# Nanobody variants against a bacterial HicA family toxin

Target, a type II toxin-antitoxin system HicA family toxin: MARLKPLPFREIKRRLELKGFVEASQRGSHVKFIRRSLTSIDTVVVPKKTEVPVGTLRSILSQAHIRPEDWDRLE

Starting nanobody (VHH): QLQLVESGGGLVQPGGSLRLSCEASGFSVEDNDMAWYRQAPGKQRELVAFILDNDIIFYADSVKGRFTISRDNAKNTVYLQMNSLRPEDTAIYYCAKQTQDENLIQRWYWGKGTPVTVSS

Modelled complex:
Amino acid sequence: MARLKPLPFREIKRRLELKGFVEASQRGSHVKFIRRSLTSIDTVVVPKKTEVPVGTLRSILSQAHIRPEDWDRLE
Amino acid sequence: QLQLVESGGGLVQPGGSLRLSCEASGFSVEDNDMAWYRQAPGKQRELVAFILDNDIIFYADSVKGRFTISRDNAKNTVYLQMNSLRPEDTAIYYCAKQTQDENLIQRWYWGKGTPVTVSS
Repeated sequence: MARLKPLPFREIKRRLELKGFVEASQRGSHVKFIRRSLTSIDTVVVPKKTEVPVGTLRSILSQAHIRPEDWDRLE
Repeated sequence: QLQLVESGGGLVQPGGSLRLSCEASGFSVEDNDMAWYRQAPGKQRELVAFILDNDIIFYADSVKGRFTISRDNAKNTVYLQMNSLRPEDTAIYYCAKQTQDENLIQRWYWGKGTPVTVSS
């Protein structure tokens, strides 16, 4: 399994949308994405940066309930 | 100090209506994502309705068309209007606020709950 790498906002948005998320709101430089789950709603906030660092990306995947290997396949 | 206080629960017959209220303090409901969840005995807590800070609304399929979430920003209160109630709607209803910690992790802040019983 490959290690996570920093990504720009536009690529993170594209991959989240492929996993069923939609952009729902924005406050300042942060964009909120949402997706319906079985008994809840998944929300994830992504900074609008040209490079989102690995630590932040790891948090995004955890909140989105996306496994790193599934994420890598969306490239 | 953050606080969510639900009220309006009770005993109602099938087909009846109830309006739940959630009065918030320590933050503005206008600026926050708010939700109603419910938990029936022996079951997992489940989403009922979710309202984003931009007024986009989502309902669970089981309540769509019967329940309406709304907020009154002047009263700092979120409502759940429940119509055409059924026995399967029996649960403790929780108001919830979504919050984000410093690591961008989304968490739910829960009220105390208000019980609703739908029974003949």

The site lies mostly on the target's strands, where A24, I34, I41 and V45 sit among the basic R27, K32 and R36. The target also contributes a loop carrying T39 and S40 and a helical stretch carrying S59 and Q63. Numbering is sequential along each chain, without an antibody scheme. All structures and outcomes here are computed predictions, so real binding may differ.

## CDR1 and its neighbours around target K32

The first design combines D to S at position 33 in CDR1 with F to W at position 50 in CDR2. Predicted affinity is much lower than for the start. In the starting binder, D33 forms a salt bridge with target K32, and F50 rests on target I41 and T43. The variant cannot be placed reliably, and neither substitution can be singled out.

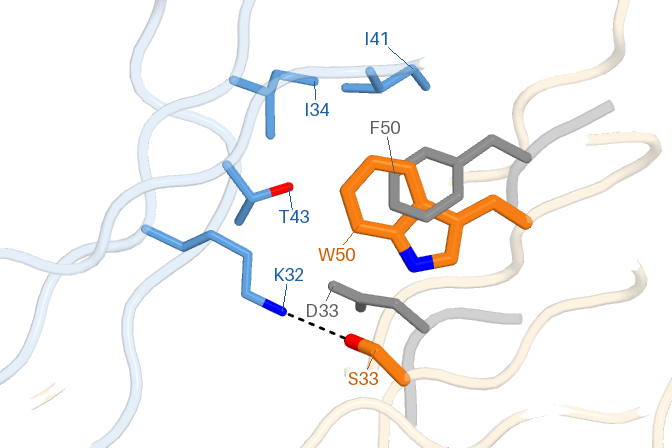
D to S at position 33 and F to W at position 50, with old side chains gray, new ones orange and target K32, I34, I41 and T43 blue. Dashes in these pictures mark polar contacts in a single prediction; the text counts only contacts that most of the models share.

With D to K at position 33 alone, predicted affinity decreases sharply. No dependable binding mode emerges. The likely cause is that a positive charge now faces target K32, turning attraction into repulsion.

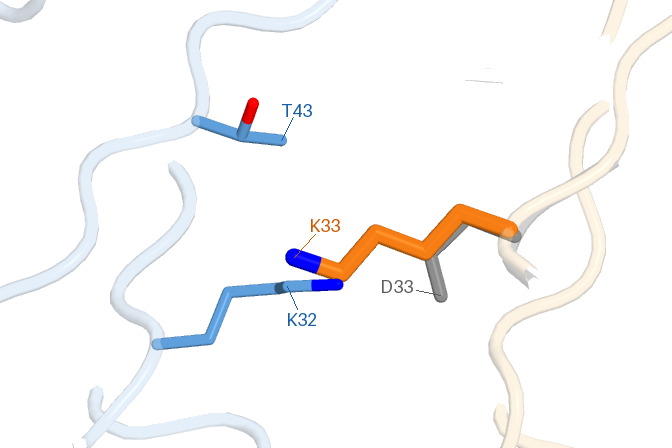
D to K at position 33, overlaid on the earlier pose near target K32 and T43.

I to Y at position 56 in CDR2 leaves predicted affinity about the same. Isoleucine only grazes target A24, whereas tyrosine reaches target I34. The added packing brings no evident benefit, and isoleucine stays.

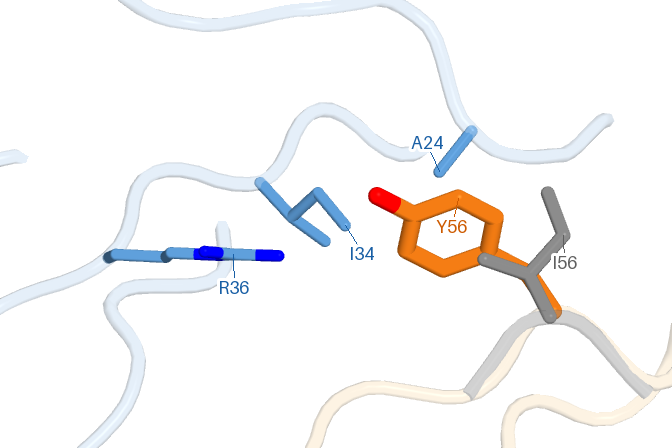
I to Y at position 56, with target A24, I34 and R36.

Pairing D to Q at position 33 with L to D at position 104 in CDR3 gives much lower predicted affinity. Glutamine lacks the charge that pairs with target K32, and aspartate replaces a leucine lying against target P47. Either could matter, but the new pose is too uncertain to interpret.

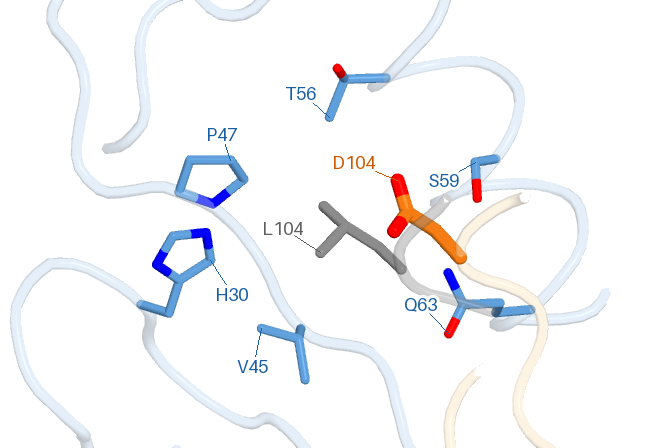
L to D at position 104, overlaid on the earlier pose near target H30, V45, P47 and Q63.

## CDR2 beside target R36 and I41

F to V at position 58 increases predicted affinity greatly, and this becomes the best design so far. Valine touches target R36 and I41, just as phenylalanine does. Elsewhere, binder L52 gains packing with target A24, binder Q98 a hydrogen bond to target K32, and binder I105 contact with target Q63. The smaller side chain may let the surfaces settle closer together.

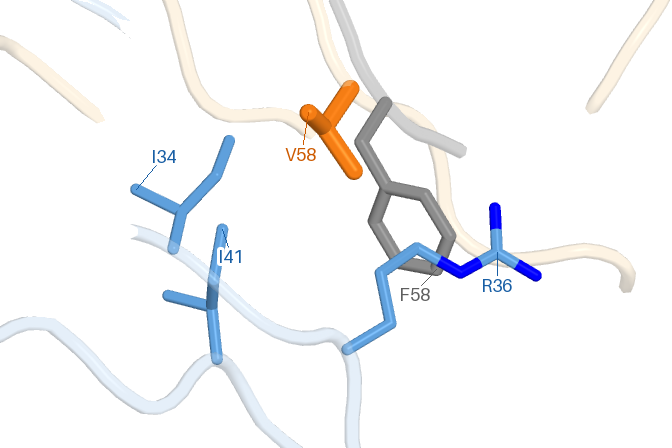
F to V at position 58, with target I34, R36 and I41.

## CDR3 around target H30, V45 and P47

On that background, Y to E at position 59 in CDR2 comes with L to D at position 104. Predicted affinity is far lower. Position 59 keeps its backbone hydrogen bond to target R36. Binder D104 gains a hydrogen bond to target H30 and a salt bridge with target K49, but loses the backbone bond to target Q63. The framework also loses its hydrogen bonds to target T39 and S40, suggesting a shifted pose that the new polar contacts do not make up for.

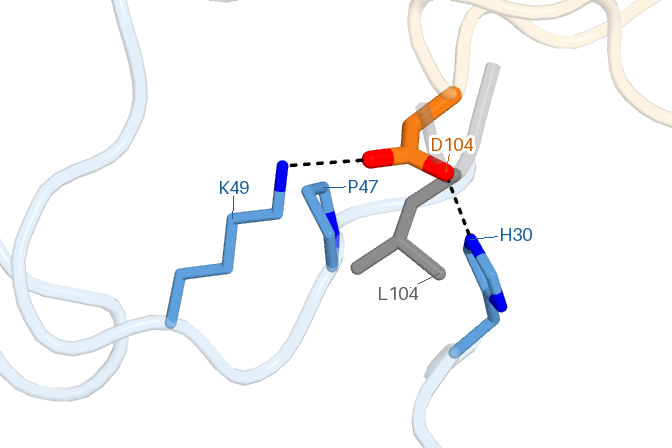
L to D at position 104, with the old binder overlaid on the new pose near target H30, P47 and K49.

L to Q at position 104, by itself, also decreases predicted affinity steeply. Glutamine retains the backbone bond to target Q63 but gives up leucine's packing against target H30 and P47, and binder Q106 loses its own backbone bond to target Q63. This patch appears to prefer a nonpolar side chain.

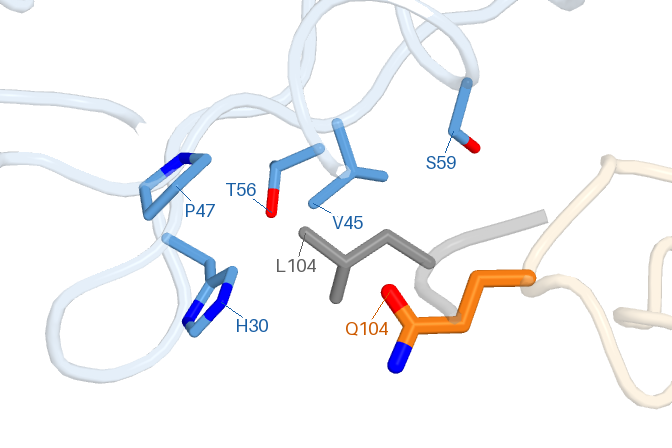
L to Q at position 104, with target H30, V45 and P47.

After Q to E at position 100 in CDR3, predicted affinity is higher, and the substitution is carried forward. Glutamine brushes target V45, and glutamate only skims target H30 and V45. Binder L104 and Q106 both gain packing against target V45, so the benefit may come indirectly from how the loop sits.

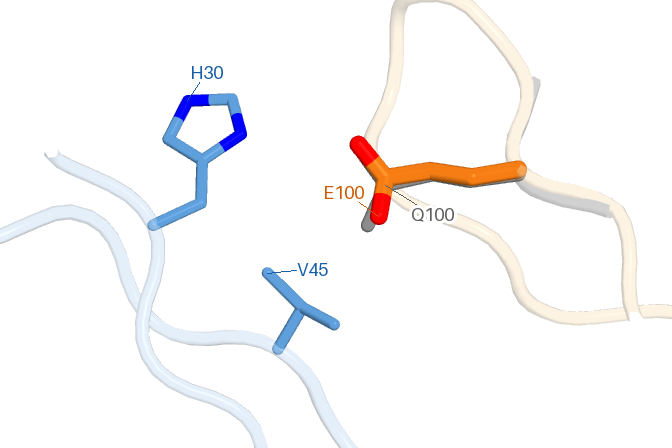
Q to E at position 100, with target H30 and V45.

## CDR2 beside target S25 and R27

The next design adds E to S at position 30 in CDR1 and D to F at position 53 in CDR2. Predicted affinity increases, and both join V58 and E100 in the best design so far. Binder position 30 has no persistent target contact in either form. Binder D53 by now hardly reaches target S25 and R27, while phenylalanine lies against both. An aromatic ring can pack well along an arginine, though this pair alone cannot assign the credit.

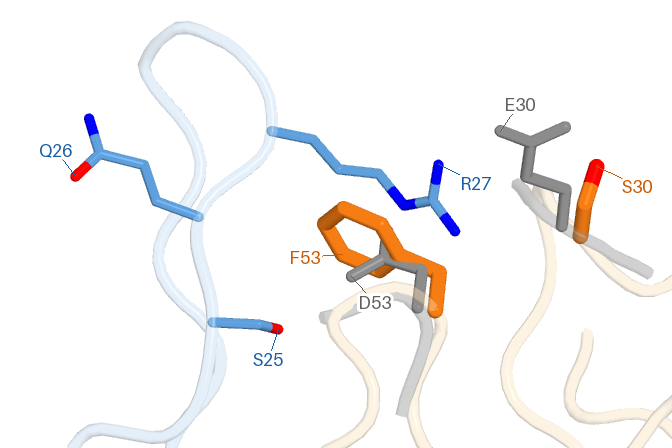
D to F at position 53 and E to S at position 30, with target S25, Q26 and R27.

## The CDRs across the strands and helix

L to S at position 104 lowers predicted affinity. Serine touches and hydrogen-bonds to target H30, but leucine's contacts with target V45, P47 and Q63 disappear. The framework also rearranges its hydrogen bonds around target T39 to I41. Serine is probably too small and polar to cover the patch.

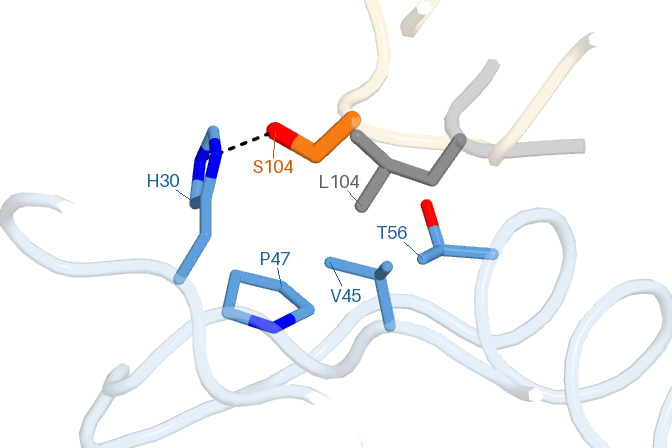
L to S at position 104, with target H30, V45, P47 and T56.

When D to N at position 33 accompanies I to P at position 105 in CDR3, predicted affinity is much lower. The complex has no trustworthy pose. Asparagine cannot supply the charge for the bridge to target K32, and proline may distort the loop where isoleucine meets target Q63. Their effects cannot be separated.

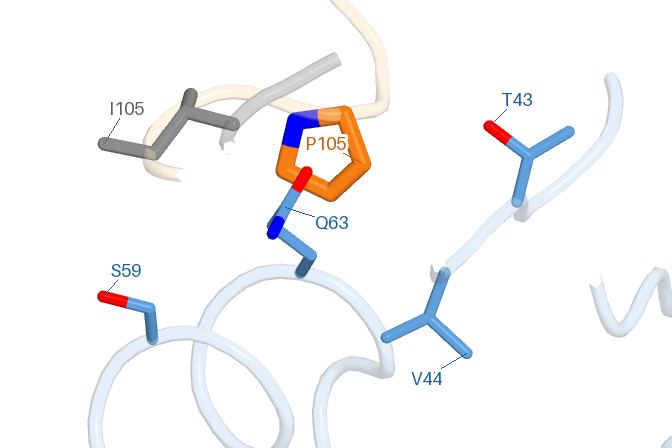
I to P at position 105, overlaid on the earlier pose near target T43, V44, S59 and Q63.

L to Y at position 52 in CDR2 brings a large decrease in predicted affinity. Tyrosine keeps leucine's contact with target A24 and extends to target K32 and I34. Although some neighbours gain packing, binder F50 loses target T43, and binder Q106 loses target K32 and V45. The larger ring seems to displace useful interactions.

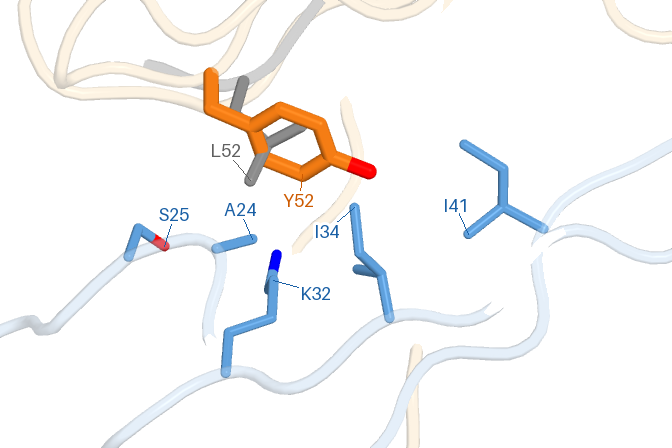
L to Y at position 52, with target A24, K32 and I34.

For D to L at position 33 with I to A at position 105, predicted affinity is again far lower. Leucine touches target K32 but cannot form the salt bridge. Alanine still meets target Q63, although binder L104 loses its backbone bond there. The missing charge is a plausible cause, but the shorter side chain at 105 may contribute.

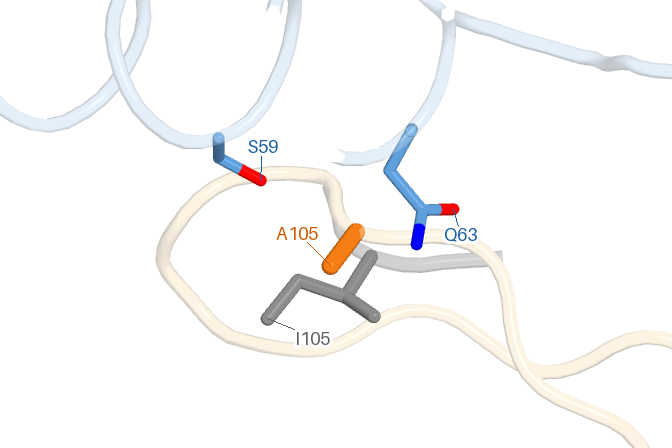
I to A at position 105, with target S59 and Q63.

L to G at position 104 decreases predicted affinity markedly. Glycine scarcely reaches target H30 and V45, the contacts with target P47 and Q63 are gone, and the framework shifts its bonds as it does with serine. Lost nonpolar surface and a more flexible loop could both be responsible.

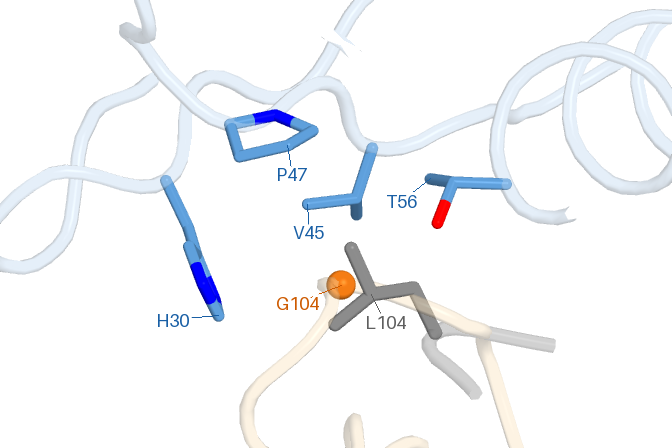
L to G at position 104, with target H30, V45, P47 and T56.

Combining F to L at position 53 with Y to R at position 59 gives lower predicted affinity. Leucine holds on to target R27 but not S25, while arginine preserves the backbone bond to target R36. Binder L52 also parts from target A24, and binder L104 from target H30, suggesting looser packing overall.

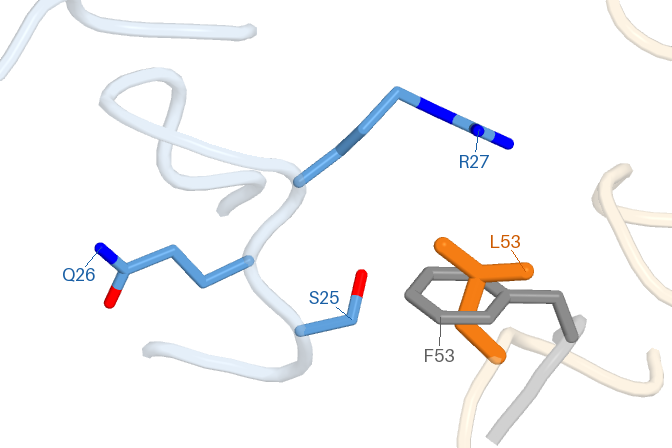
F to L at position 53, with target S25, Q26 and R27.

In CDR3, T to G at position 99 and L to G at position 104 together make predicted affinity much lower. Position 99 has no lasting contact before or after, and position 104 now loses its hold entirely. Glycine at 104 is already very costly alone, so this says little about position 99.

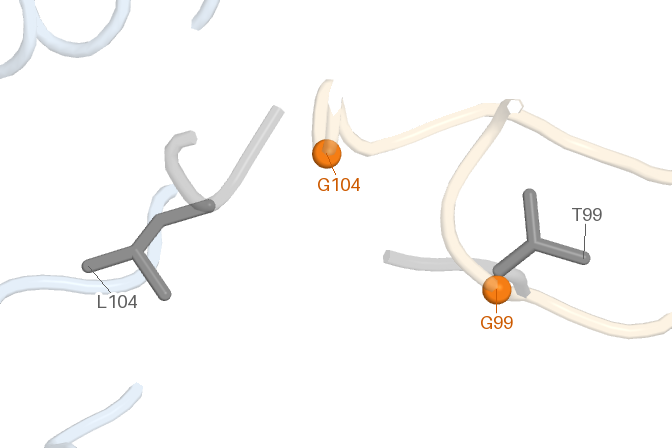
L to G at position 104 and T to G at position 99, with the old binder overlaid on the new pose.

## CDR2 along the strand surface

With only F to L at position 53, predicted affinity decreases. Packing with target S25, A24 and H30 is lost as in the earlier pair, despite a new hydrogen bond from binder E100 to target H30. This supports a role for the aromatic ring and suggests that arginine at binder position 59 has little effect in that pair.

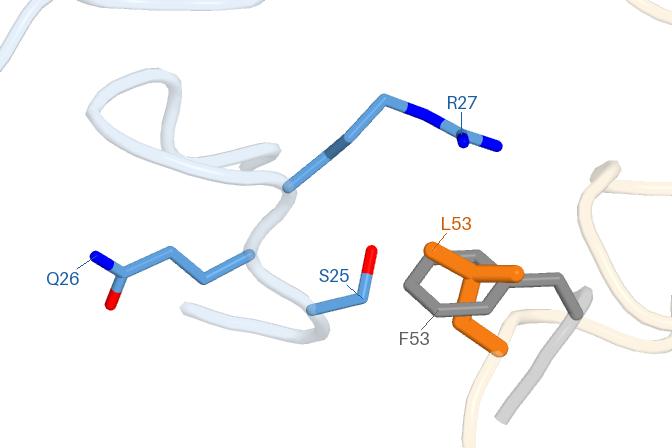
F to L at position 53, beside target S25, Q26 and R27.

V to W at position 58 yields lower predicted affinity. Tryptophan keeps target R36 and I41 and adds target V22 and I34, so the contacts alone do not explain the result. Taken with phenylalanine, it suggests that bulk is unfavorable here.

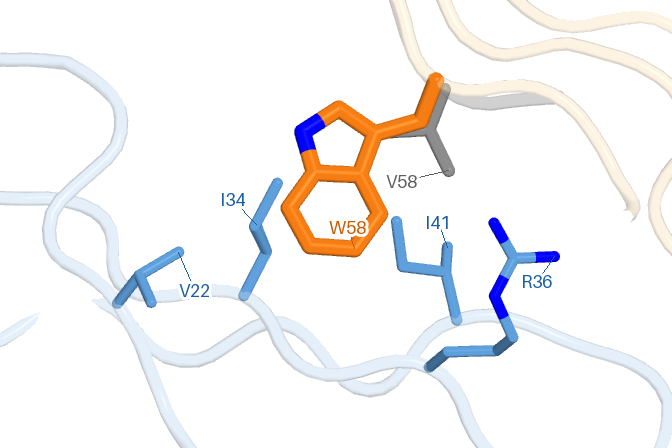
V to W at position 58, with target V22, I34, R36 and I41.

When V to W at position 58 is joined by I to L at position 105, predicted affinity is much lower. Tryptophan adds target I34 to valine's contacts, and leucine meets target Q63 as isoleucine does. The drop exceeds that for tryptophan alone, hinting that isoleucine's shape matters at 105, though the contacts show no clear reason.

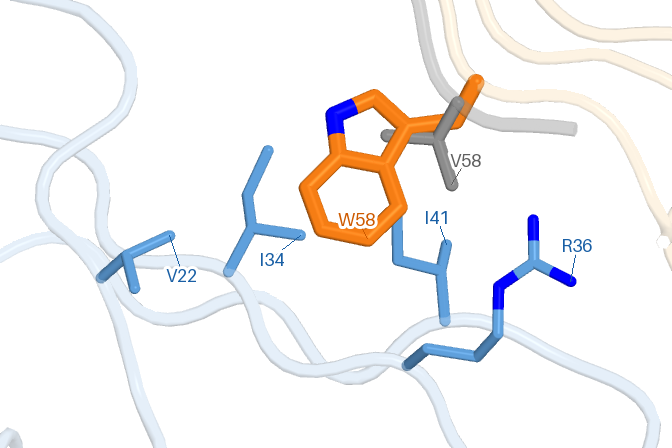
V to W at position 58, beside target V22, I34, R36 and I41.

## The whole interface

The best design overall carries E to S at position 30, D to F at position 53, F to V at position 58 and Q to E at position 100. Its predicted affinity is much higher than the start's, and its interface is modelled with confidence.

Final sequence: QLQLVESGGGLVQPGGSLRLSCEASGFSVSDNDMAWYRQAPGKQRELVAFILFNDIIVYADSVKGRFTISRDNAKNTVYLQMNSLRPEDTAIYYCAKQTEDENLIQRWYWGKGTPVTVSS

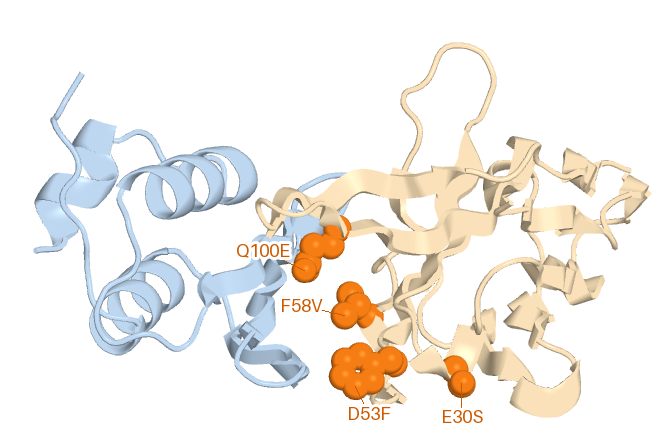
The final complex, with the target pale blue, the binder pale orange and side chains that differ from the start as orange spheres.

The predictions favor a binder with aspartate at 33 to pair with target K32, and leucine at 104 to cover target H30, V45 and P47. In CDR2 they favor an aromatic ring at 53 against target S25 and R27, a compact valine at 58 against target R36 and I41, and leucine over tyrosine at 52. Glutamate is preferred to glutamine at 100. Isoleucine is the safest choice at 105, although it is never varied alone. Around these positions, the modelled interface includes hydrogen bonds from binder Q98 and Q106 to target K32, from the CDR3 backbone to target Q63, and from the framework to target T39 and S40.

The predictions disfavor a positive charge at binder position 33, and probably a neutral residue there too, along with polar residues or glycine at 104 and large rings at 52 or 58. A side chain that touches more of this target does not necessarily raise predicted affinity, so each substitution is best judged together with what its neighbours gain or lose.